User: How can an antibody grip a site that combines clustered acidic side chains, exposed strand backbone and a partly hydrophobic loop? The target is a DUF2513 domain-containing protein from Pseudomonadota.

Target sequence: MRRDMDLLRLLLLKLEALHDEAHSIYVYEYEELLIDGYTQDQVAYHLDLAVEAGLIDTGGSGVMNGFMFRRLTWEGHDFVDAVRDDDIWKKTRQGANAAGGFSLELLKDLAKGFIRKKISEHTGVEI

Starting antibody Fv: VH: EVQLVESGAEVKKPGSSVKVSCKASGGSSRRIKISWVRQAPGQGLEWMGRIILTIGTARYAQKFQGRVTITADESTSTAYMELSSLRSEDTAVYYCARILTSNIARTFAYWGQGTTVTVSS VL: QSALTQPASVSGSLGQSVTISCTGTSSDLGYYNFLSWYQQHPGKAPNLMIYDTNRASGVSNRFSGSKSGNTASLTISGLQAEDEADYYCSSLTSDFLRVFGGGTKLTVL

The two are predicted to dock like this:
Amino acid sequence: MRRDMDLLRLLLLKLEALHDEAHSIYVYEYEELLIDGYTQDQVAYHLDLAVEAGLIDTGGSGVMNGFMFRRLTWEGHDFVDAVRDDDIWKKTRQGANAAGGFSLELLKDLAKGFIRKKISEHTGVEI
Amino acid sequence: EVQLVESGAEVKKPGSSVKVSCKASGGSSRRIKISWVRQAPGQGLEWMGRIILTIGTARYAQKFQGRVTITADESTSTAYMELSSLRSEDTAVYYCARILTSNIARTFAYWGQGTTVTVSS
Amino acid sequence: QSALTQPASVSGSLGQSVTISCTGTSSDLGYYNFLSWYQQHPGKAPNLMIYDTNRASGVSNRFSGSKSGNTASLTISGLQAEDEADYYCSSLTSDFLRVFGGGTKLTVL
Repeated sequence: MRRDMDLLRLLLLKLEALHDEAHSIYVYEYEELLIDGYTQDQVAYHLDLAVEAGLIDTGGSGVMNGFMFRRLTWEGHDFVDAVRDDDIWKKTRQGANAAGGFSLELLKDLAKGFIRKKISEHTGVEI
Repeated sequence: EVQLVESGAEVKKPGSSVKVSCKASGGSSRRIKISWVRQAPGQGLEWMGRIILTIGTARYAQKFQGRVTITADESTSTAYMELSSLRSEDTAVYYCARILTSNIARTFAYWGQGTTVTVSS
Repeated sequence: QSALTQPASVSGSLGQSVTISCTGTSSDLGYYNFLSWYQQHPGKAPNLMIYDTNRASGVSNRFSGSKSGNTASLTISGLQAEDEADYYCSSLTSDFLRVFGGGTKLTVL
């Protein structure tokens, strides 16, 4: 199964939007986290990758046929904040494709670069 | 804090239907799962089904498949259980219960007060 | 008919310990199945006592749960009159259905 960065982004955004309590672990059933155009196996696989990458804190060692979630980590928030805007994400993906690969670090760097460019165009201030 | 409030007691005739409501308050407004559990007089607890409010998807115990319909109104954080073709054996207390959000065992930490449904001819 | 088997009744004297068993198949009460225990006094809703092997908030340390193979146990030490109630085990099956044991009436002598 190939890592899909669009799916990873959409899952993290969904988890952020659903997280409306300042405390406690919630166990999602996978059907709560489905993304149109992706299978449940793809969703489960990418959630596991997000945990391995340190983007999600599950608060425990896991559960049968469900996904434990406590919060996005600092790193998870940093990634999501960088790629939340659809226009920034589109440009980031285009830049990563031109570079011949995808890594979390490359995508963050590209997204931050496009954010800086957008600020400069809007304000006339180089940063 | 989490609370569950059910609708009032009902007396029904055989062959009719009953619809019980369960309003959740407190805790998460976006991560709500409600189960329905009944208990006939002098009998044990019997799980009927559950609904996930955000997606409106219900699952049913096989015994109740075809007679029970569980629905929800996410905007009011309310679940409904409707049992059709009532028989005297359906006389029971009907509880709603909510899964504890900090519990990996998916257990029922919060219960409604129970709704007594009496089916008599 | 319940998928989890409990004794119909158990009894013990004040200050004694009792154990209530709960047995199922590996699909109903195996290593990965989550177990819970509920106490119910007459006319009241059930109250969560144990989830997996942990006590629920506010539950006395006289209550403990364990699980070995396809058998779970609830142990109540230092029996008190208020412990007289019905006790139910429950699990989430491998098919994501909830089941309850038949219940055990605890009598405190």

Reply: It has to replace the water around those polar groups with suitable partners while covering the nonpolar ones. All structures and binding effects here are predicted, not measured. Numbering is sequential along each chain, and each design is compared with the parent, the best design so far.

User: What does heavy-chain R50H+I52R+T101S do?

Reply: It ranks far worse. In the parent, heavy-chain Arg50 forms salt bridges with target Glu29 and Glu31, Ile52 rests against that acidic cluster, and Thr101 pairs backbones with target Tyr26. Histidine probably sacrifices charge pairing, but the new pose is too uncertain to confirm that.

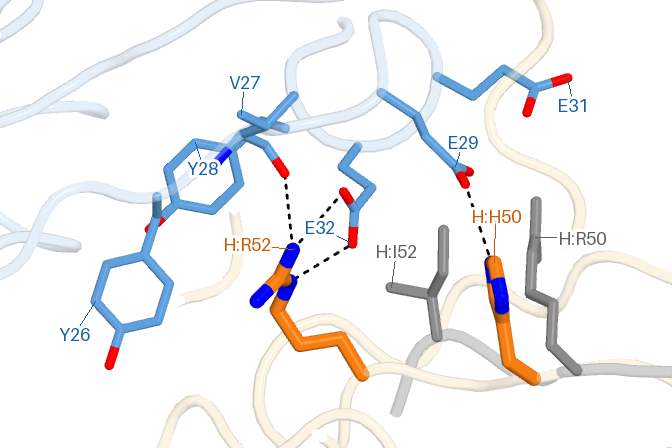
Heavy-chain I52R+R50H near target Glu29, Glu31 and Glu32, with old side chains gray, new ones orange and target residues blue. Dashes in these pictures mark polar contacts in a single prediction; only those that persist from model to model count as bonds in the text.

User: And heavy-chain R31W+I104Y+R106K?

Reply: This underperforms in silico. Heavy-chain Arg31 normally pairs with target Glu21 and hydrogen-bonds to Tyr28, while heavy-chain Ile104 and Arg106 cover target Val27. Tryptophan cannot supply that salt bridge, though no reliable structure emerges to assign blame.

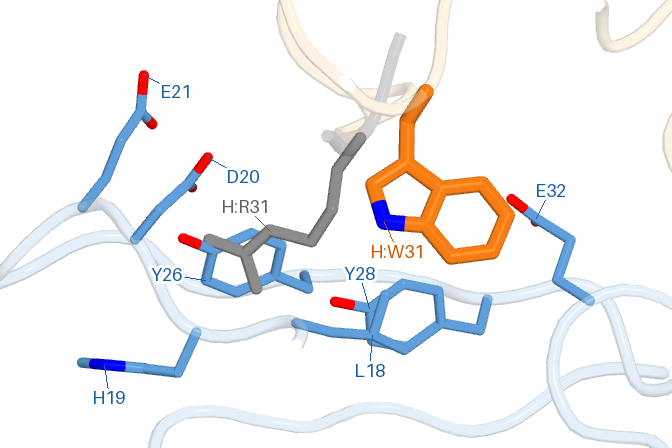
Heavy-chain R31W near target Glu21, Tyr26 and Tyr28.

User: What about heavy-chain S28R+R30Y with light-chain F96N?

Reply: It is predicted to be very harmful. The parent's heavy-chain Ser28 and Arg30 hydrogen-bond to the target's Ala17–Glu21 stretch, and light-chain Phe96 lies against target Asn65. Two separate patches change at once, and the replacements cannot be placed with confidence.

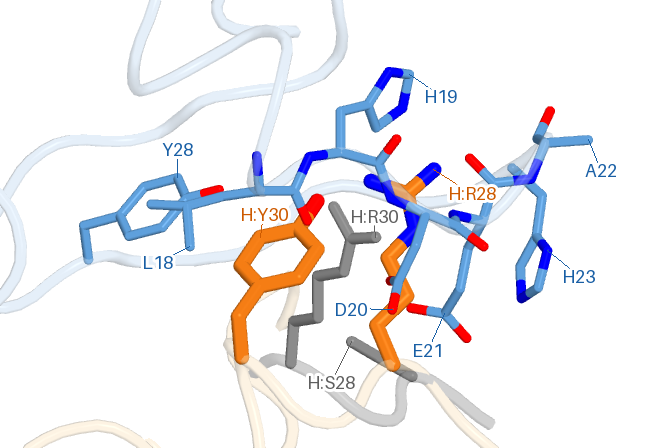
Heavy-chain R30Y+S28R, overlaid on the parent's pose, near target Leu18, Asp20 and Glu21.

User: How does heavy-chain S29G+R30L+I32F fare?

Reply: It ranks worse. In CDR-H1, Gly29 loses serine's hydrogen bonds to target Asp20. Heavy-chain Leu30 still meets target Leu18 but cannot bond to the Ala17 backbone as arginine does, and heavy-chain Phe32 finds no lasting contact. Losing polar anchors plausibly explains the decline.

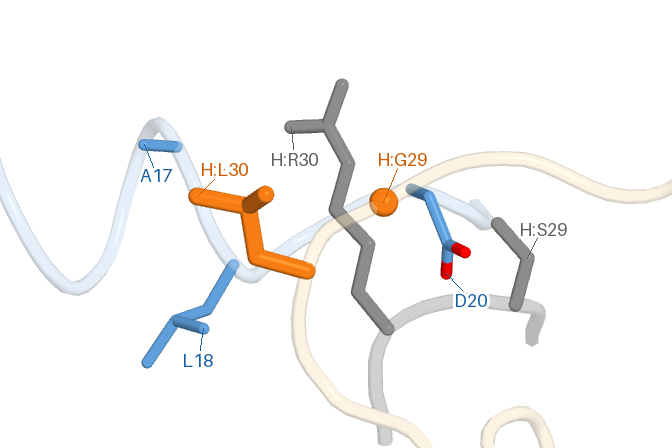
Heavy-chain R30L+S29G beside target Ala17, Leu18 and Asp20.

User: And heavy-chain R30W+R31F+I104M?

Reply: This is expected to reduce affinity. Aromatic rings replace two CDR-H1 arginines that bond to the target's Ala17 backbone, Glu21 and Tyr28. Bulk may be a poor substitute for charged donors, but the pose is unresolved, and methionine also replaces an isoleucine touching target Val27 and Met68.

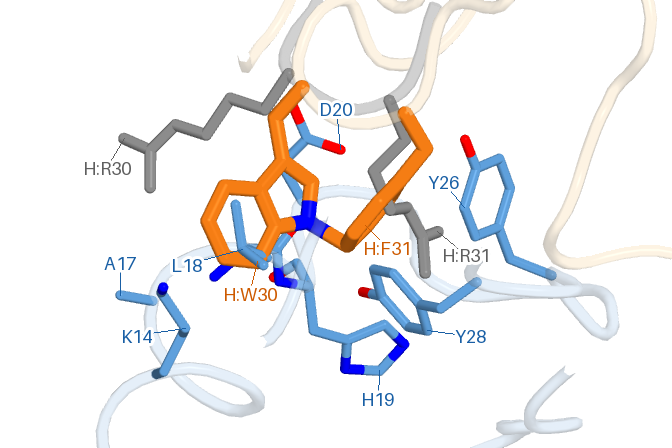
Heavy-chain R31F+R30W, overlaid on the parent's pose, near target Leu18, Asp20 and Tyr28.

User: What happens with heavy-chain R31Y+I104W?

Reply: It underperforms badly in silico. Tyrosine cannot reproduce arginine's salt bridge to target Glu21, and tryptophan may crowd target Val27 and Met68. Both ideas rest on the parent's contacts, since this design has no dependable pose.

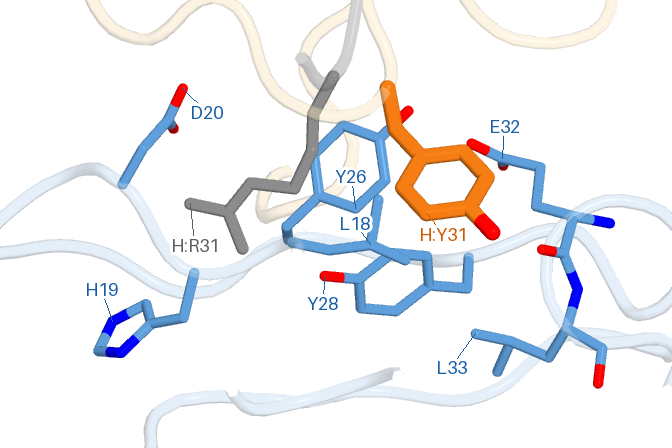
Heavy-chain R31Y, overlaid on the parent's pose, near target His19, Tyr26 and Tyr28.

User: And heavy-chain I52R+R106K?

Reply: That ranks far worse. Heavy-chain Ile52 fits against target Glu29, Glu31 and Glu32, where arginine may be too long despite its attractive charge. Lysine could also miss heavy-chain Arg106's bond to the target's Asn65 backbone. The new geometry remains uncertain.

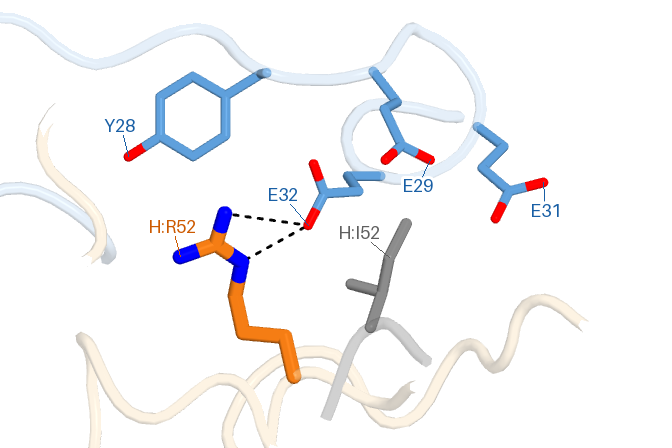
Heavy-chain I52R beside target Glu29, Glu31 and Glu32.

User: What about heavy-chain T101I+R106N with light-chain L29V?

Reply: It is predicted to be harmless but no improvement, so the parent stays. Heavy-chain Ile101 loses the backbone pairing with target Tyr26, heavy-chain Asn106 leaves target Val27 and Asn65, and light-chain position 29 remains off the interface. A new salt bridge from heavy-chain Arg59 to target Glu29 may compensate.

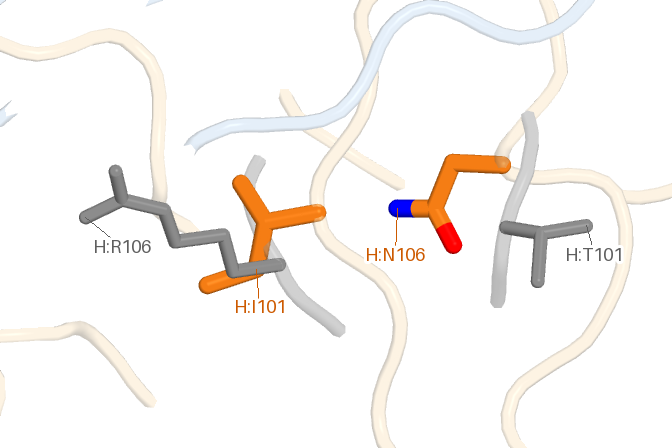
Heavy-chain T101I+R106N, with the parent overlaid on the new pose and no target residue near enough to draw.

User: How about heavy-chain S29G+R30N?

Reply: Affinity is expected to fall. Glycine removes a hydroxyl that bonds to target Asp20, and asparagine lacks arginine's charge and reach toward the target's Ala17 backbone. That could loosen CDR-H1, although the model cannot settle on a pose.

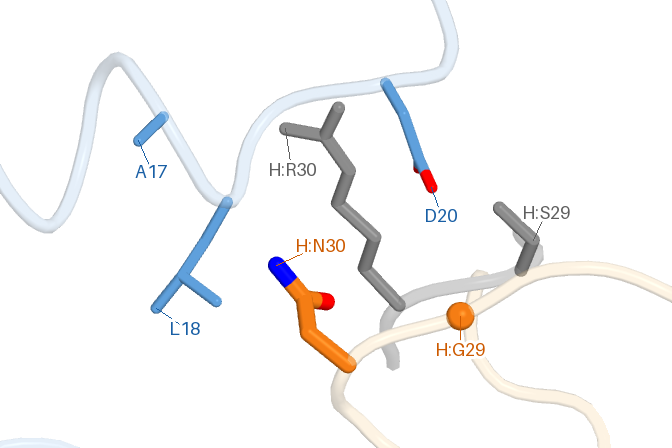
Heavy-chain R30N+S29G near target Ala17, Leu18 and Asp20.

User: And heavy-chain K33I+I104P+T107S?

Reply: This ranks better and becomes the parent. Heavy-chain Ile33 gives up lysine's salt bridges to target Glu29 and Glu32 and its bond to the Val27 backbone. However, heavy-chain Arg31 leaves target Glu21 to take over the Val27 and Glu32 interactions, and heavy-chain Thr57 gains a hydrogen bond to target Glu31.

In CDR-H3, Pro104 rests on target Ile25 instead of Val27 and Met68, perhaps stiffening its own loop, while heavy-chain Ser107 stays out of contact. The benefit may come from this reorganization, and no single substitution can claim it.

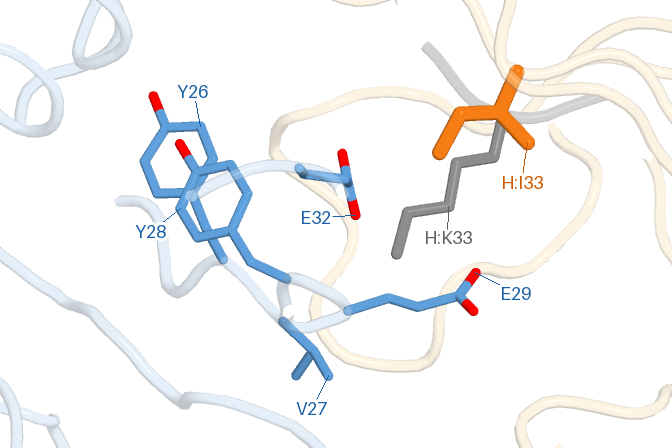
Heavy-chain K33I near target Val27, Glu29 and Glu32.

User: On that parent, what does heavy-chain T57Y+T101M do?

Reply: It is predicted to be harmful. Heavy-chain Tyr57 keeps the hydrogen bond to target Glu31 and adds packing, but heavy-chain Arg50 and Ile55 lose their hold on that glutamate, suggesting that the ring displaces useful neighbors. Heavy-chain Met101, like threonine in this parent, only grazes the target.

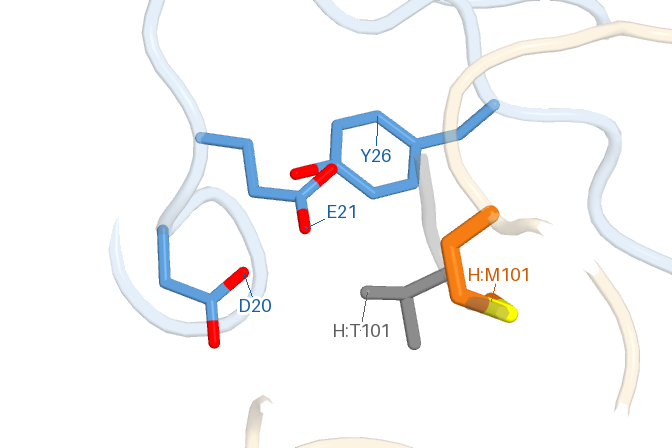
Heavy-chain T101M near target Asp20, Glu21 and Tyr26.

User: And heavy-chain T101Y+S102L+N103M?

Reply: The design ranks worse. Heavy-chain Leu102 trades serine's hydrogen bond to target Glu21 for contact with Tyr26. Heavy-chain Tyr101 finds no stable partner, Met103 only brushes target Ile25, and heavy-chain Arg106 slips off target Val27. The added bulk apparently fails to repay those losses.

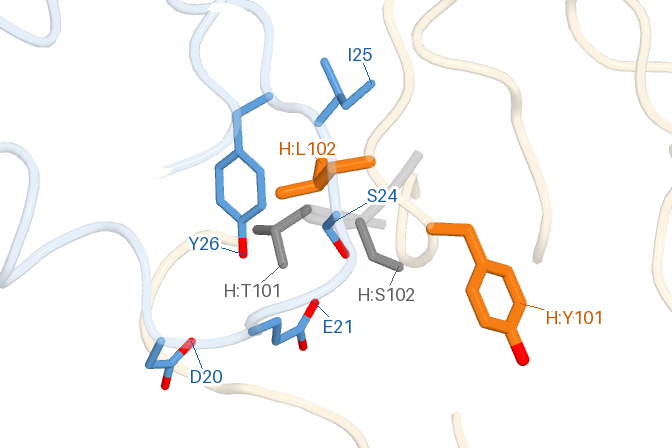
Heavy-chain S102L+T101Y near target Glu21, Ile25 and Tyr26.

User: What about light-chain Y31F+F96M?

Reply: It underperforms in silico. Light-chain position 31 goes from resting on target Met64 to skimming Ser61. Light-chain Met96 still meets target Val27, Glu29 and Asn65 but misses Gly66. Thinner coverage of this target loop is a plausible cause.

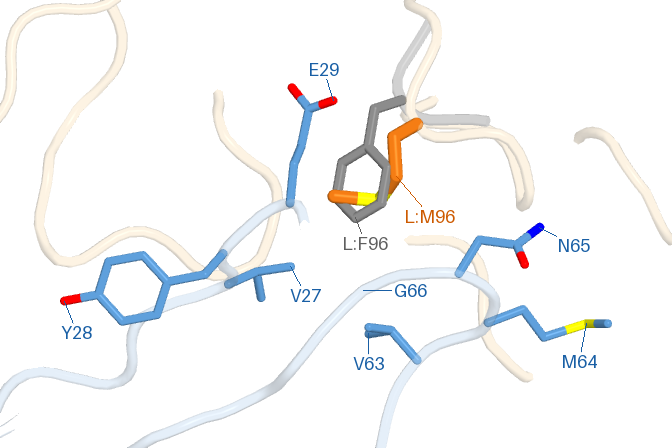
Light-chain F96M near target Val27, Glu29, Asn65 and Gly66.

User: How does heavy-chain R30K+T57S fare?

Reply: It is expected to enhance affinity, and both substitutions carry forward. Heavy-chain Lys30 keeps the bond to the target's Ala17 backbone and the contacts with Leu18 and Asp20, dropping the bond to His19. Heavy-chain Ser57 still bonds to target Glu31.

Elsewhere, heavy-chain Ser102 pairs backbones with target Ile25, light-chain Tyr31 bonds to target Ser61, and light-chain Tyr32 reaches target Gly62. The local contacts do not explain the gain, but better overall seating might.

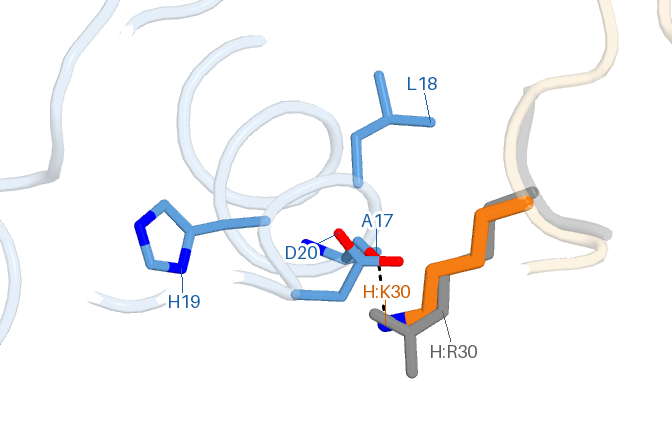
Heavy-chain R30K beside target Ala17, Leu18, His19 and Asp20.

User: And heavy-chain F108L with light-chain N33D?

Reply: The ranking is about the same, and the parent is retained. Neither position steadily touches the target before or after. The three contacts just gained disappear, which cautions against giving them too much credit.

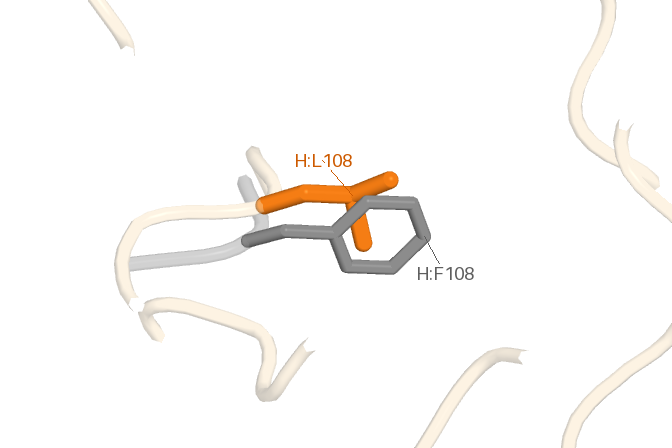
Heavy-chain F108L, with no target residue close enough to show.

User: What does heavy-chain K30A+R106D do?

Reply: A large loss of affinity is predicted. Heavy-chain Ala30 retains only the contact with target Leu18. In this parent, heavy-chain Arg106 forms salt bridges with target Glu29 and Glu32, and aspartate loses both, probably being repelled as well. Either substitution could contribute.

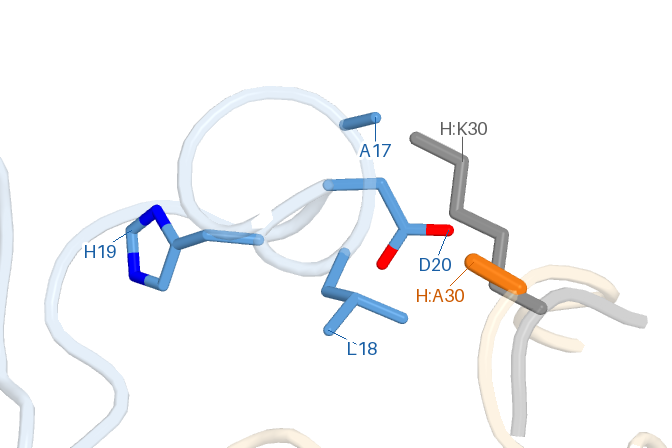
Heavy-chain K30A near target Ala17, Leu18 and Asp20.

User: And heavy-chain R31N with light-chain F96L?

Reply: It ranks far worse. Heavy-chain Asn31 loses arginine's contacts with target Val27, Tyr28 and Glu32, merely grazing Leu18. Light-chain Leu96 keeps target Glu29 but releases Val27, Asn65 and Gly66. Both replacements seem too small to span their patches.

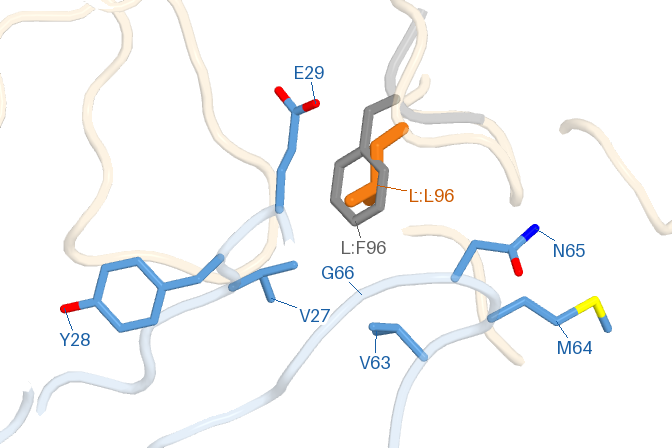
Light-chain F96L near target Val27, Glu29, Asn65 and Gly66.

User: Which design is best overall?

Reply: The one carrying heavy-chain R30K+K33I+T57S+I104P+T107S. It ranks far better than the start, and its interface is predicted with moderate confidence.

Its sequence: VH: EVQLVESGAEVKKPGSSVKVSCKASGGSSKRIIISWVRQAPGQGLEWMGRIILTIGSARYAQKFQGRVTITADESTSTAYMELSSLRSEDTAVYYCARILTSNPARSFAYWGQGTTVTVSS VL: QSALTQPASVSGSLGQSVTISCTGTSSDLGYYNFLSWYQQHPGKAPNLMIYDTNRASGVSNRFSGSKSGNTASLTISGLQAEDEADYYCSSLTSDFLRVFGGGTKLTVL

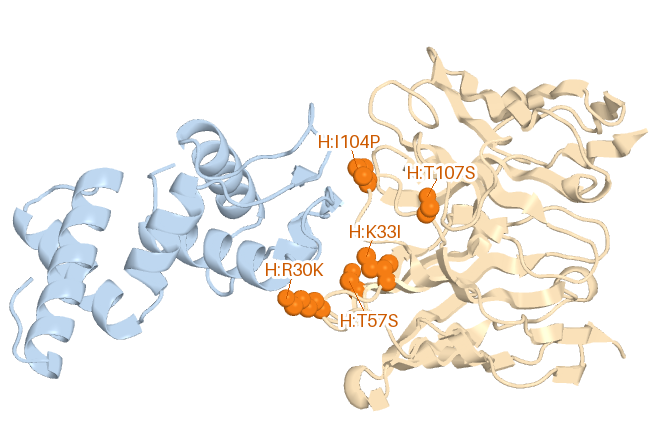
The final complex, with the target pale blue, the binder pale orange and side chains that differ from the start as orange spheres.

User: What does this target want from a binder?

Reply: The predictions favor long, positive side chains around target Glu29, Glu31 and Glu32, supplied by heavy-chain Arg31, Arg50, Arg59 and Arg106. Heavy-chain Ile52 and Ile55 provide packing there, alongside a small hydroxyl at heavy-chain position 57. Placement seems to matter more than total charge, since the best design does without heavy-chain Lys33 and both designs adding Arg52 rank far worse.

They also favor a long, positive donor at heavy-chain position 30 for the target's Ala17 backbone, and compact heavy-chain Ser102 and Pro104 along target Ile25. Light-chain aromatics Tyr31, Tyr32, Phe34 and Phe96 cover the target's Ser61–Gly66 loop.

Because substitutions come in groups, the warnings are inferences. The predictions argue against neutral residues at heavy-chain positions 30 and 31, bulky ones at 57, 102 and 104, an acid at 106, and removing the ring of light-chain Phe96.